# Antibody Fv substitutions against a methyltransferase DNA-binding domain

A phenylalanine on a target helix sat at the heart of this site, with a tyrosine, a histidine and two arginines nearby. The target was a methylated-DNA-[protein]-cysteine S-methyltransferase DNA binding domain-containing protein from the Terrabacteria group. Nothing was measured: every structure and outcome here came from computational prediction.

Target sequence: MADKGFFGRVYDVVRQVPRGRVATYGQVAAMTGEPRRARYVGFAMHQSPGMAGGVPCHRIVFADGRLAPGFAFGGPDAQRDLLEGEGVGFLPDGRVDLAHFRWEA

Starting Fv: VH: EVQLVQSGAEVKKPGSSVKVSCKASGYDITELALHWVRQAPGQGLEWIGSILPGVDFTKYNQKFKDRATLTVDKSTSTAYMELSSLRSEDTAVYYCARGEFEDMIFALDVWGQGTLVTVSS VL: DIQMTQSPSSVSASVGDRVTITCKASQSVGNNLAWYQQKPGKSPKLLIYKASNLQSGVPSRFSDSGSGTDFTLTISSLQPEDFATYFCQQYLFGVYTFGGGTKVEIK

Co-folded model of the target and the binder:
């Protein structure tokens, strides 16, 4: 069979992000060996059925801690609910507190 | 200016194939997703499939997966949709459309002018 | 597949009327919804994306409300150029499904 491809490598990295932590799209891209493809990581997240497929897409945020406006499972409010349920903290402006909650792989 | 310009109308016999082209200008065809959507006369819109050439990704509506093939020739900035085993119900206008996906937005922001494919005996 | 049920199939209206079009998804799509306008002989034109965001150049008389399964497109004061067919479209998980369309006709 062909290798798992870029999307497969993205999903493998995202599966490693622990409950209660977040990673950025750029961080995921870099870990696949494709650091300039962060926006394709976003595309791959939208193609995933999320936790139903074992891929914690909700744990991926922008470099400044913003949530995804088009998050597949109900937009940024739904993403926030999932992250808060895992104990992830937020800044007053609605961004994730990356200083305390970014995954350091 | 961003434009998608499609090939001209085609008349085809049942059982044959058609290959519709879609030439992109004003942006790098590898940077965004391209989608193919058709519209039968007097009917609604039906998604055929999507291609993201920058990462060799294709996805098809299950209805078309055994008959449709999406490709991109990066050197000519041209996308192609080929539909095989044509039937009379495949008579439609076929559109290519660009999908912006920044901030996880996947709406179809630029459309080609459409290509009428008529399948008749 | 997620089915999109759009109603009404057509509406006759006069210039200045408020027009409301509804779109229902068979399961939640969150805010993964867009609206398109299509005039006869033309390709569709994006009006609204992410359920509430107006595409650049779209007049403010167009608005959307709703999320999840129930969405409404409103034209607050119909203009002559708004007589067209309108489609909703969901794009959850990169699978694109369109509503059946609503034709807005001159009364």
């Amino acid at each position: 069979m062909a290798d798992k491809g870029f999307f497969g490598r993205v999903y493998d990295v995202v599966r490693q992000v622990p409950r209660g932590r977040v990673a950025t799209y750029g961080q995921v891209a870099a870990m696949t060996g494709e650091p300039r493809r962060a926006r394709y990581v976003g595309f791959a997240m939208h193609q995933s059925p999320g936790m139903a497929g074992g891929v914690p897409c909700h744990r991926i945020v922008f470099a400044d801690g913003r949530l995804a406006p088009g998050f597949a499972f109900g937009g940024p409010d739904a993403q926030r609910d999932l992250l808060e349920g895992e104990g992830v903290g937020f800044l007053p402006d609605g961004r994730v507190d990356l200083a305390h909650f970014r995954w350091e792989a | 200016e961003v434009q998608l310009v499609q090939s001209g109308a085609e008349v085809k016999k049942p059982g044959s194939s058609v290959k519709v082209s879609c030439k992109a200008s004003g942006y790098d065809i590898t940077e965004l997703a391209l989608h193919w959507v058709r519209q039968a006369p007097g009917q609604g819109l039906e998604w055929i499939g999507s291609i993201l050439p920058g990462v060799d990704f294709t996805k098809y509506n299950q209805k078309f997966k055994d008959r449709a093939t999406l490709t991109v020739d990066k050197s000519t900035s041209t996308a192609y949709m080929e539909l095989s085993s044509l039937r009379s119900e495949d008579t439609a206008v076929y559109y290519c459309a660009r999908g912006e996906f920044e901030d996880m937005i996947f709406a179809l922001d630029v459309w080609g002018q459409g290509t009428l494919v008529t399948v008749s005996s | 597949d997620i089915q999109m049920t759009q109603s009404p199939s057509s509406v006759s209206a006069s210039v200045g009327d408020r027009v409301t079009i509804t779109c229902k998804a068979s399961q939640s799509v969150g805010n993964n919804l867009a609206w398109y306008q299509q005039k006869p002989g033309k390709s569709p034109k994006l009006l609204i994306y992410k359920a509430s965001n107006l595409q650049s150049g779209v007049p403010s008389r167009f608005s959307d409300s709703g999320s999840g399964t129930d969405f409404t497109l409103t034209i607050s004061s119909l203009q002559p150029e708004d007589f067209a067919t309108y489609f909703c479209q969901q794009y959850l998980f990169g699978v694109y499904t369109f509503g059946g369309g609503t034709k807005v006709e001159i009364k």

HC and LC mark the antibody's heavy and light chains, and residues without a prefix belong to the target, including that phenylalanine, F43. Numbering is sequential along each chain. Each mutant was built on and compared with the reference, the best design up to that point.

## HC G54Y

HC G54, in CDR-H2, made only a backbone hydrogen bond to R37. Tyrosine improved predicted binding, and this mutant became the reference. It kept the bond and lay against R37 and Y40, probably covering surface that glycine had left bare.

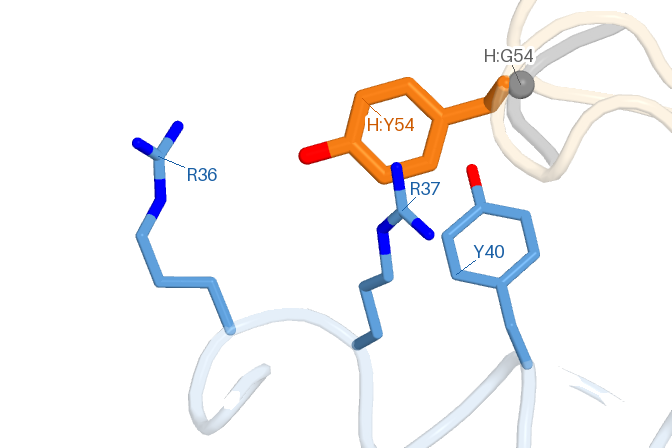
HC G54Y, with the old residue in gray, the new one in orange and target R36, R37 and Y40 in blue. Throughout, dashed lines are the polar contacts of just the one model drawn; the text follows the consensus of the predictions, so the two can differ.

## HC L52W and HC Y54V

HC L52 rested against Y40 and F43, and HC Y54 against R37 and Y40. The pair caused a large predicted loss and was dropped. No reliable pose emerged. Tryptophan may have crowded the helix, but the substitutions were not separated.

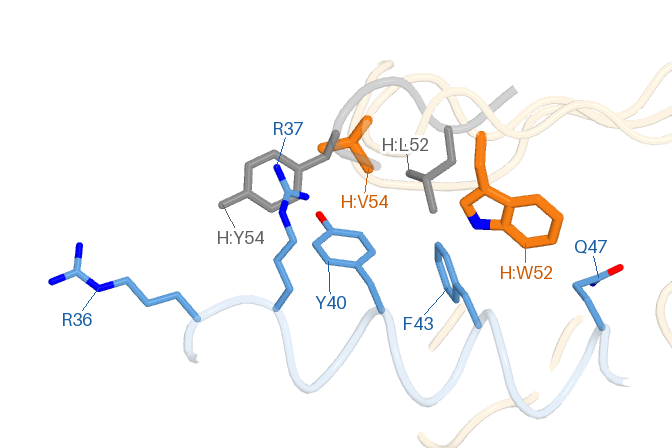
HC L52W and HC Y54V beside target R37, Y40 and F43.

## HC D103E and LC F93L

HC D103, in CDR-H3, touched P69. LC F93, in CDR-L3, contacted S48, P49 and F73 and shared a backbone hydrogen bond with H46. Predicted binding was essentially unchanged, so the reference stayed. Glutamate only grazed the target and leucine kept just F73, suggesting that the lost contacts contributed little.

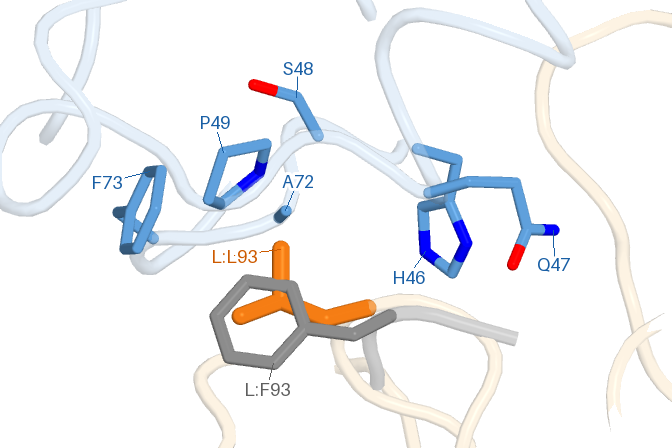
LC F93L with target H46, S48, P49 and F73.

## HC F101W

HC F101, in CDR-H3, lay across R39, Y40 and F43. The mutant ranked level with the reference and was not kept. Tryptophan retained those partners and hydrogen-bonded to the R39 backbone, but the bond between LC F93 and H46 disappeared, possibly offsetting any benefit.

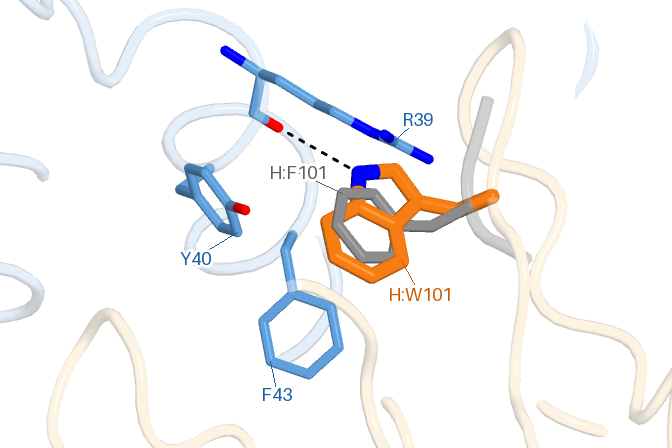
HC F101W with target R39, Y40 and F43.

## LC F93G

This substitution removed the ring that met S48, P49 and F73. Predicted affinity held steady, and the reference stood. Glycine merely brushed H46 and Q47, while HC E102 gained a salt bridge to R39. Either the ring was dispensable or the new bridge compensated.

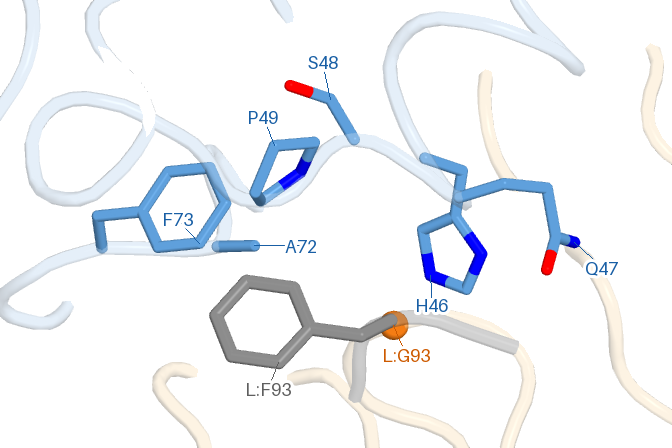
LC F93G near target H46, Q47, S48, P49 and F73.

## HC L34T

HC L34, in CDR-H1, had no stable contact with the target. The mutant scored above the reference and replaced it. Threonine made no stable contact either, although HC D103 gained a backbone hydrogen bond with G70. An indirect effect on loop positioning was plausible, but local contacts did not explain the gain.

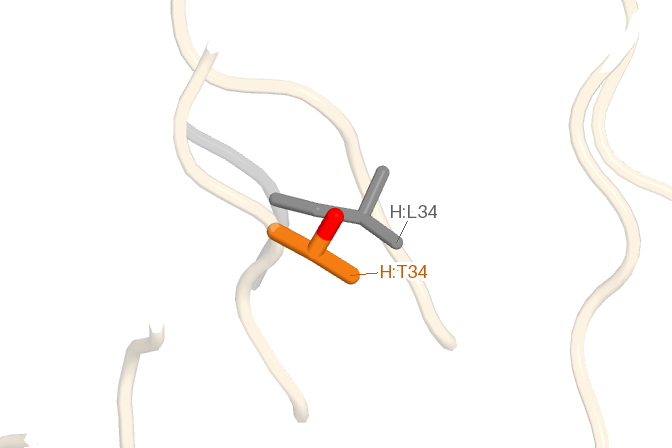
HC L34T, with no target residue close enough to be drawn.

## HC D103G and LC F93V

HC D103 touched P69 and bonded to the G70 backbone, while LC F93 covered S48, P49 and F73. Predicted binding was reduced, and both substitutions were discarded. Glycine kept only the backbone bond, and valine scarcely reached H46. Since LC F93 had tolerated truncation, a more flexible CDR-H3 was a possible cause, though it was not isolated.

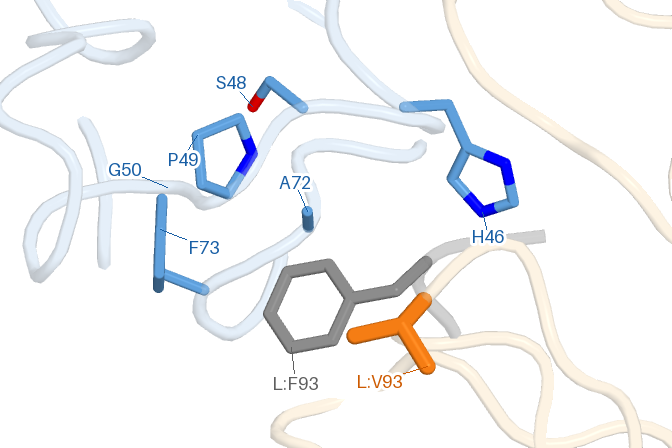
LC F93V alongside target H46, S48, P49 and F73.

## HC L52W and LC N32V

HC L52 sat on Y40 and F43, and LC N32, in CDR-L1, skimmed H46, G70, F71 and A72. This mutant ranked far lower and was set aside. It could not be placed on the target with confidence. Both mutants carrying HC L52W had behaved this way, hinting at too much bulk, although neither tested it alone.

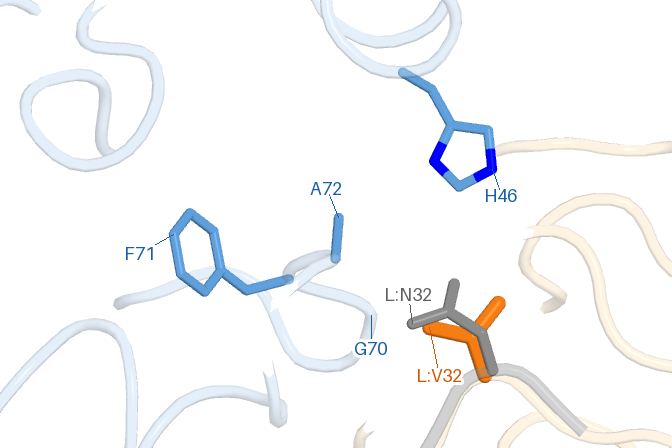
LC N32V, overlaid on the earlier design's pose, with target H46, G70, F71 and A72.

## LC K50L

LC K50, in CDR-L2, made no consistent contact in the reference. The substitution brought neither a predicted gain nor a loss and was not adopted. Leucine reached P69, but that small hydrophobic contact apparently added little.

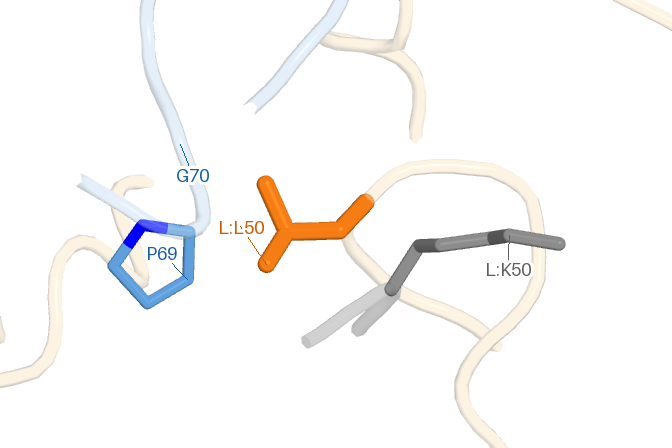
LC K50L beside target P69 and G70.

## LC K50L and LC Y91D

LC K50 had no regular partner, and LC Y91, in CDR-L3, hydrogen-bonded to H46 through its backbone. Predicted affinity rose, and both substitutions entered the reference. Aspartate kept that bond and added a side-chain bond to H46, leucine met P69 and G70, and LC N32 bonded to the G70 backbone. Because LC K50L alone had been neutral, LC Y91D probably drove the gain, perhaps with the leucine's help. A carboxylate is a good acceptor for a histidine ring NH.

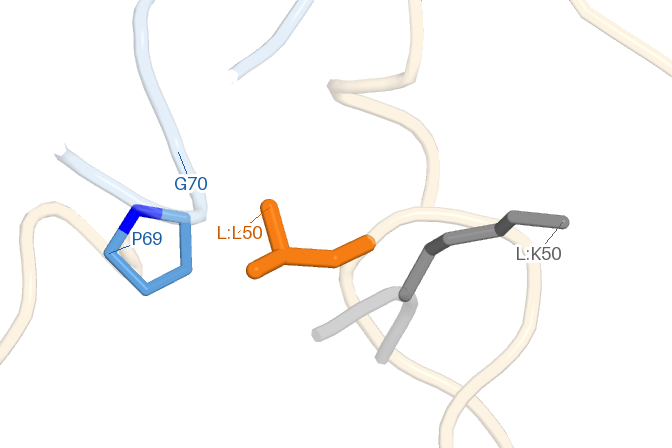
LC K50L in the double mutant, with target P69 and G70.

## HC F57I and LC N32D

HC F57, in CDR-H2, spanned F7, F43 and Q47, and LC N32 bonded to the G70 backbone. Predicted affinity fell sharply, leaving the reference in place. Isoleucine reached only F7, and aspartate lost the G70 bond and touched A72. The hydrogen bonds from HC K59 to Q47 and HC D103 to G70 also vanished. Losing the aromatic ring, the amide donor or both could have been responsible.

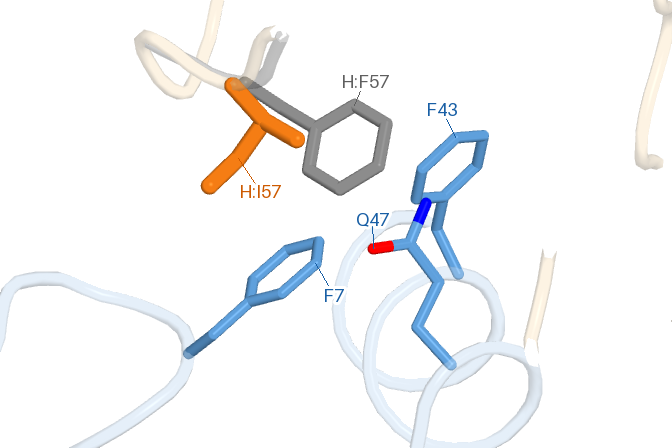
HC F57I with target F7, F43 and Q47.

## HC E31L and HC D103S

HC E31, in CDR-H1, formed a salt bridge with R39 and a backbone bond to Y40, while HC D103 engaged P69 and G70. The mutant scored about even with the reference and was not carried forward. Leucine kept the backbone bond, and serine made only glancing contact with F62 and P69. Neither acidic side chain seemed essential.

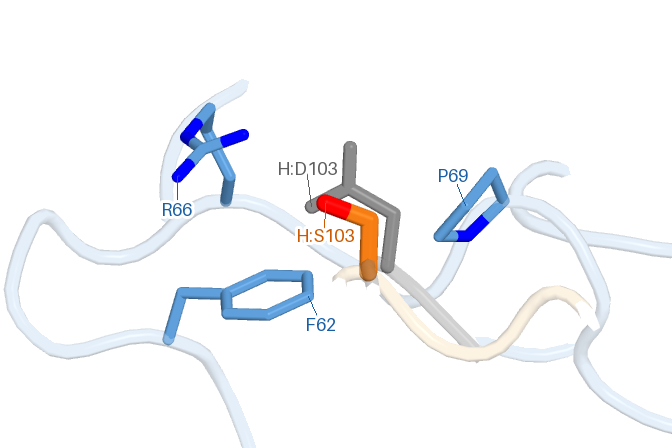
HC D103S near target F62, R66 and P69.

## HC F106P and LC F93Y

HC F106, in CDR-H3, pressed against F43 and H46. LC F93 met S48, P49, F73 and the H46 backbone. The pair ranked lower and was dropped. Proline lost F43 and hardly reached H46, tyrosine kept only S48 and P49, and hydrogen bonds to G70 were lost. Given the tolerance at LC 93, proline was the likelier cause, since it removed an aromatic ring and constrained the backbone, but it was not tested alone.

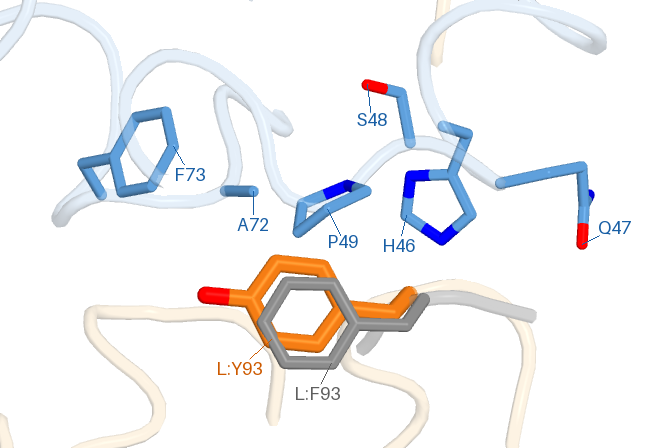
LC F93Y with target H46, S48, P49 and F73.

## HC Y54E and HC A107K

HC Y54 leaned on R37 and Y40 and made a backbone bond to R37, whereas HC A107, in CDR-H3, had no lasting contact. The result was a predicted gain and a new reference. Glutamate kept the backbone bond and the Y40 contact and formed a salt bridge with R37. Lysine found no steady partner, but CDR-H3 contacts shifted: HC M104 gained Y25 and F62 as HC D103 released P69 and G70. Charge complementarity, loop adjustment or both may have helped.

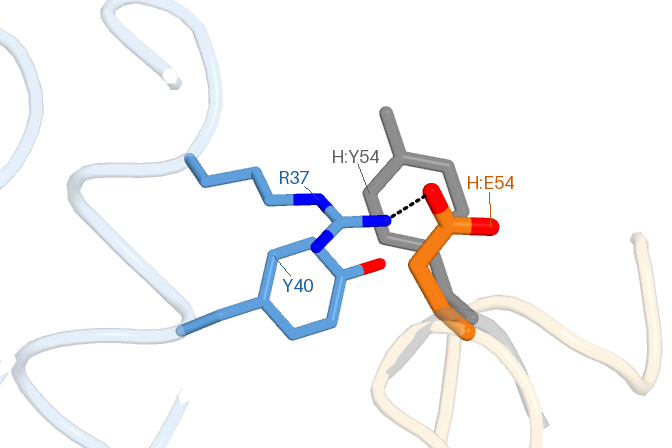
HC Y54E beside target R37 and Y40.

## HC E54D and LC D91E

HC E54 paired with R37 and touched Y40, and LC D91 held H46 through backbone and side chain. Predicted binding was about the same, so the reference was retained. HC D54 traded the salt bridge for a hydrogen bond to Y40, and LC E91 kept a side-chain bond to H46. Acid length appeared to matter little, and the salt bridge itself seemed replaceable.

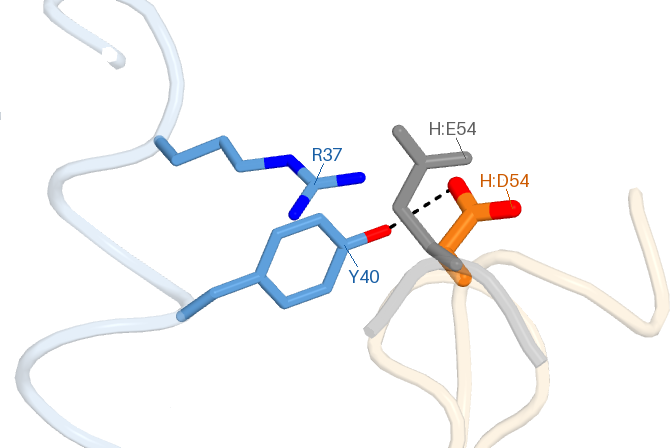
HC E54D beside target R37 and Y40.

## The best design and what the predictions favored

The best design came from the HC Y54E and HC A107K mutant. Relative to the start, it carried HC L34T, HC G54E, HC A107K, LC K50L and LC Y91D. It ranked far higher than the start, with a confidently predicted interface.

Final Fv: VH: EVQLVQSGAEVKKPGSSVKVSCKASGYDITELATHWVRQAPGQGLEWIGSILPEVDFTKYNQKFKDRATLTVDKSTSTAYMELSSLRSEDTAVYYCARGEFEDMIFKLDVWGQGTLVTVSS VL: DIQMTQSPSSVSASVGDRVTITCKASQSVGNNLAWYQQKPGKSPKLLIYLASNLQSGVPSRFSDSGSGTDFTLTISSLQPEDFATYFCQQDLFGVYTFGGGTKVEIK

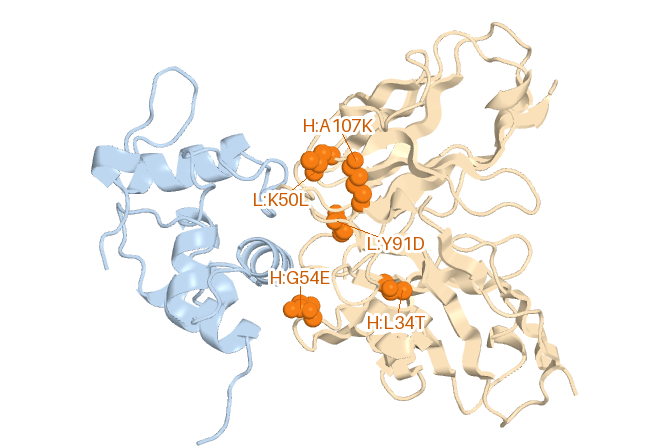
The final complex, with the target in pale blue, the binder in pale orange and side chains that differ from the start as orange spheres.

The predictions favored a hydrophobic cluster around F43, with leucine at HC 52 and aromatic rings at HC 57, HC 101 and HC 106. Around it, they favored an acid at LC 91 facing H46, a side chain at HC 54 that reached Y40 (acidic in the best design, beside R37), and threonine at HC 34, outside the contact surface. LC 93 and the charge at HC 31 appeared less important.

The changes to avoid, all inferred from double mutants, were tryptophan at HC 52, loss of the ring at HC 57 or HC 106, replacement of LC N32 and glycine at HC 103. Extra contacts alone did not reliably raise predicted affinity, and every mutant that lost a contact with F43 ranked lower.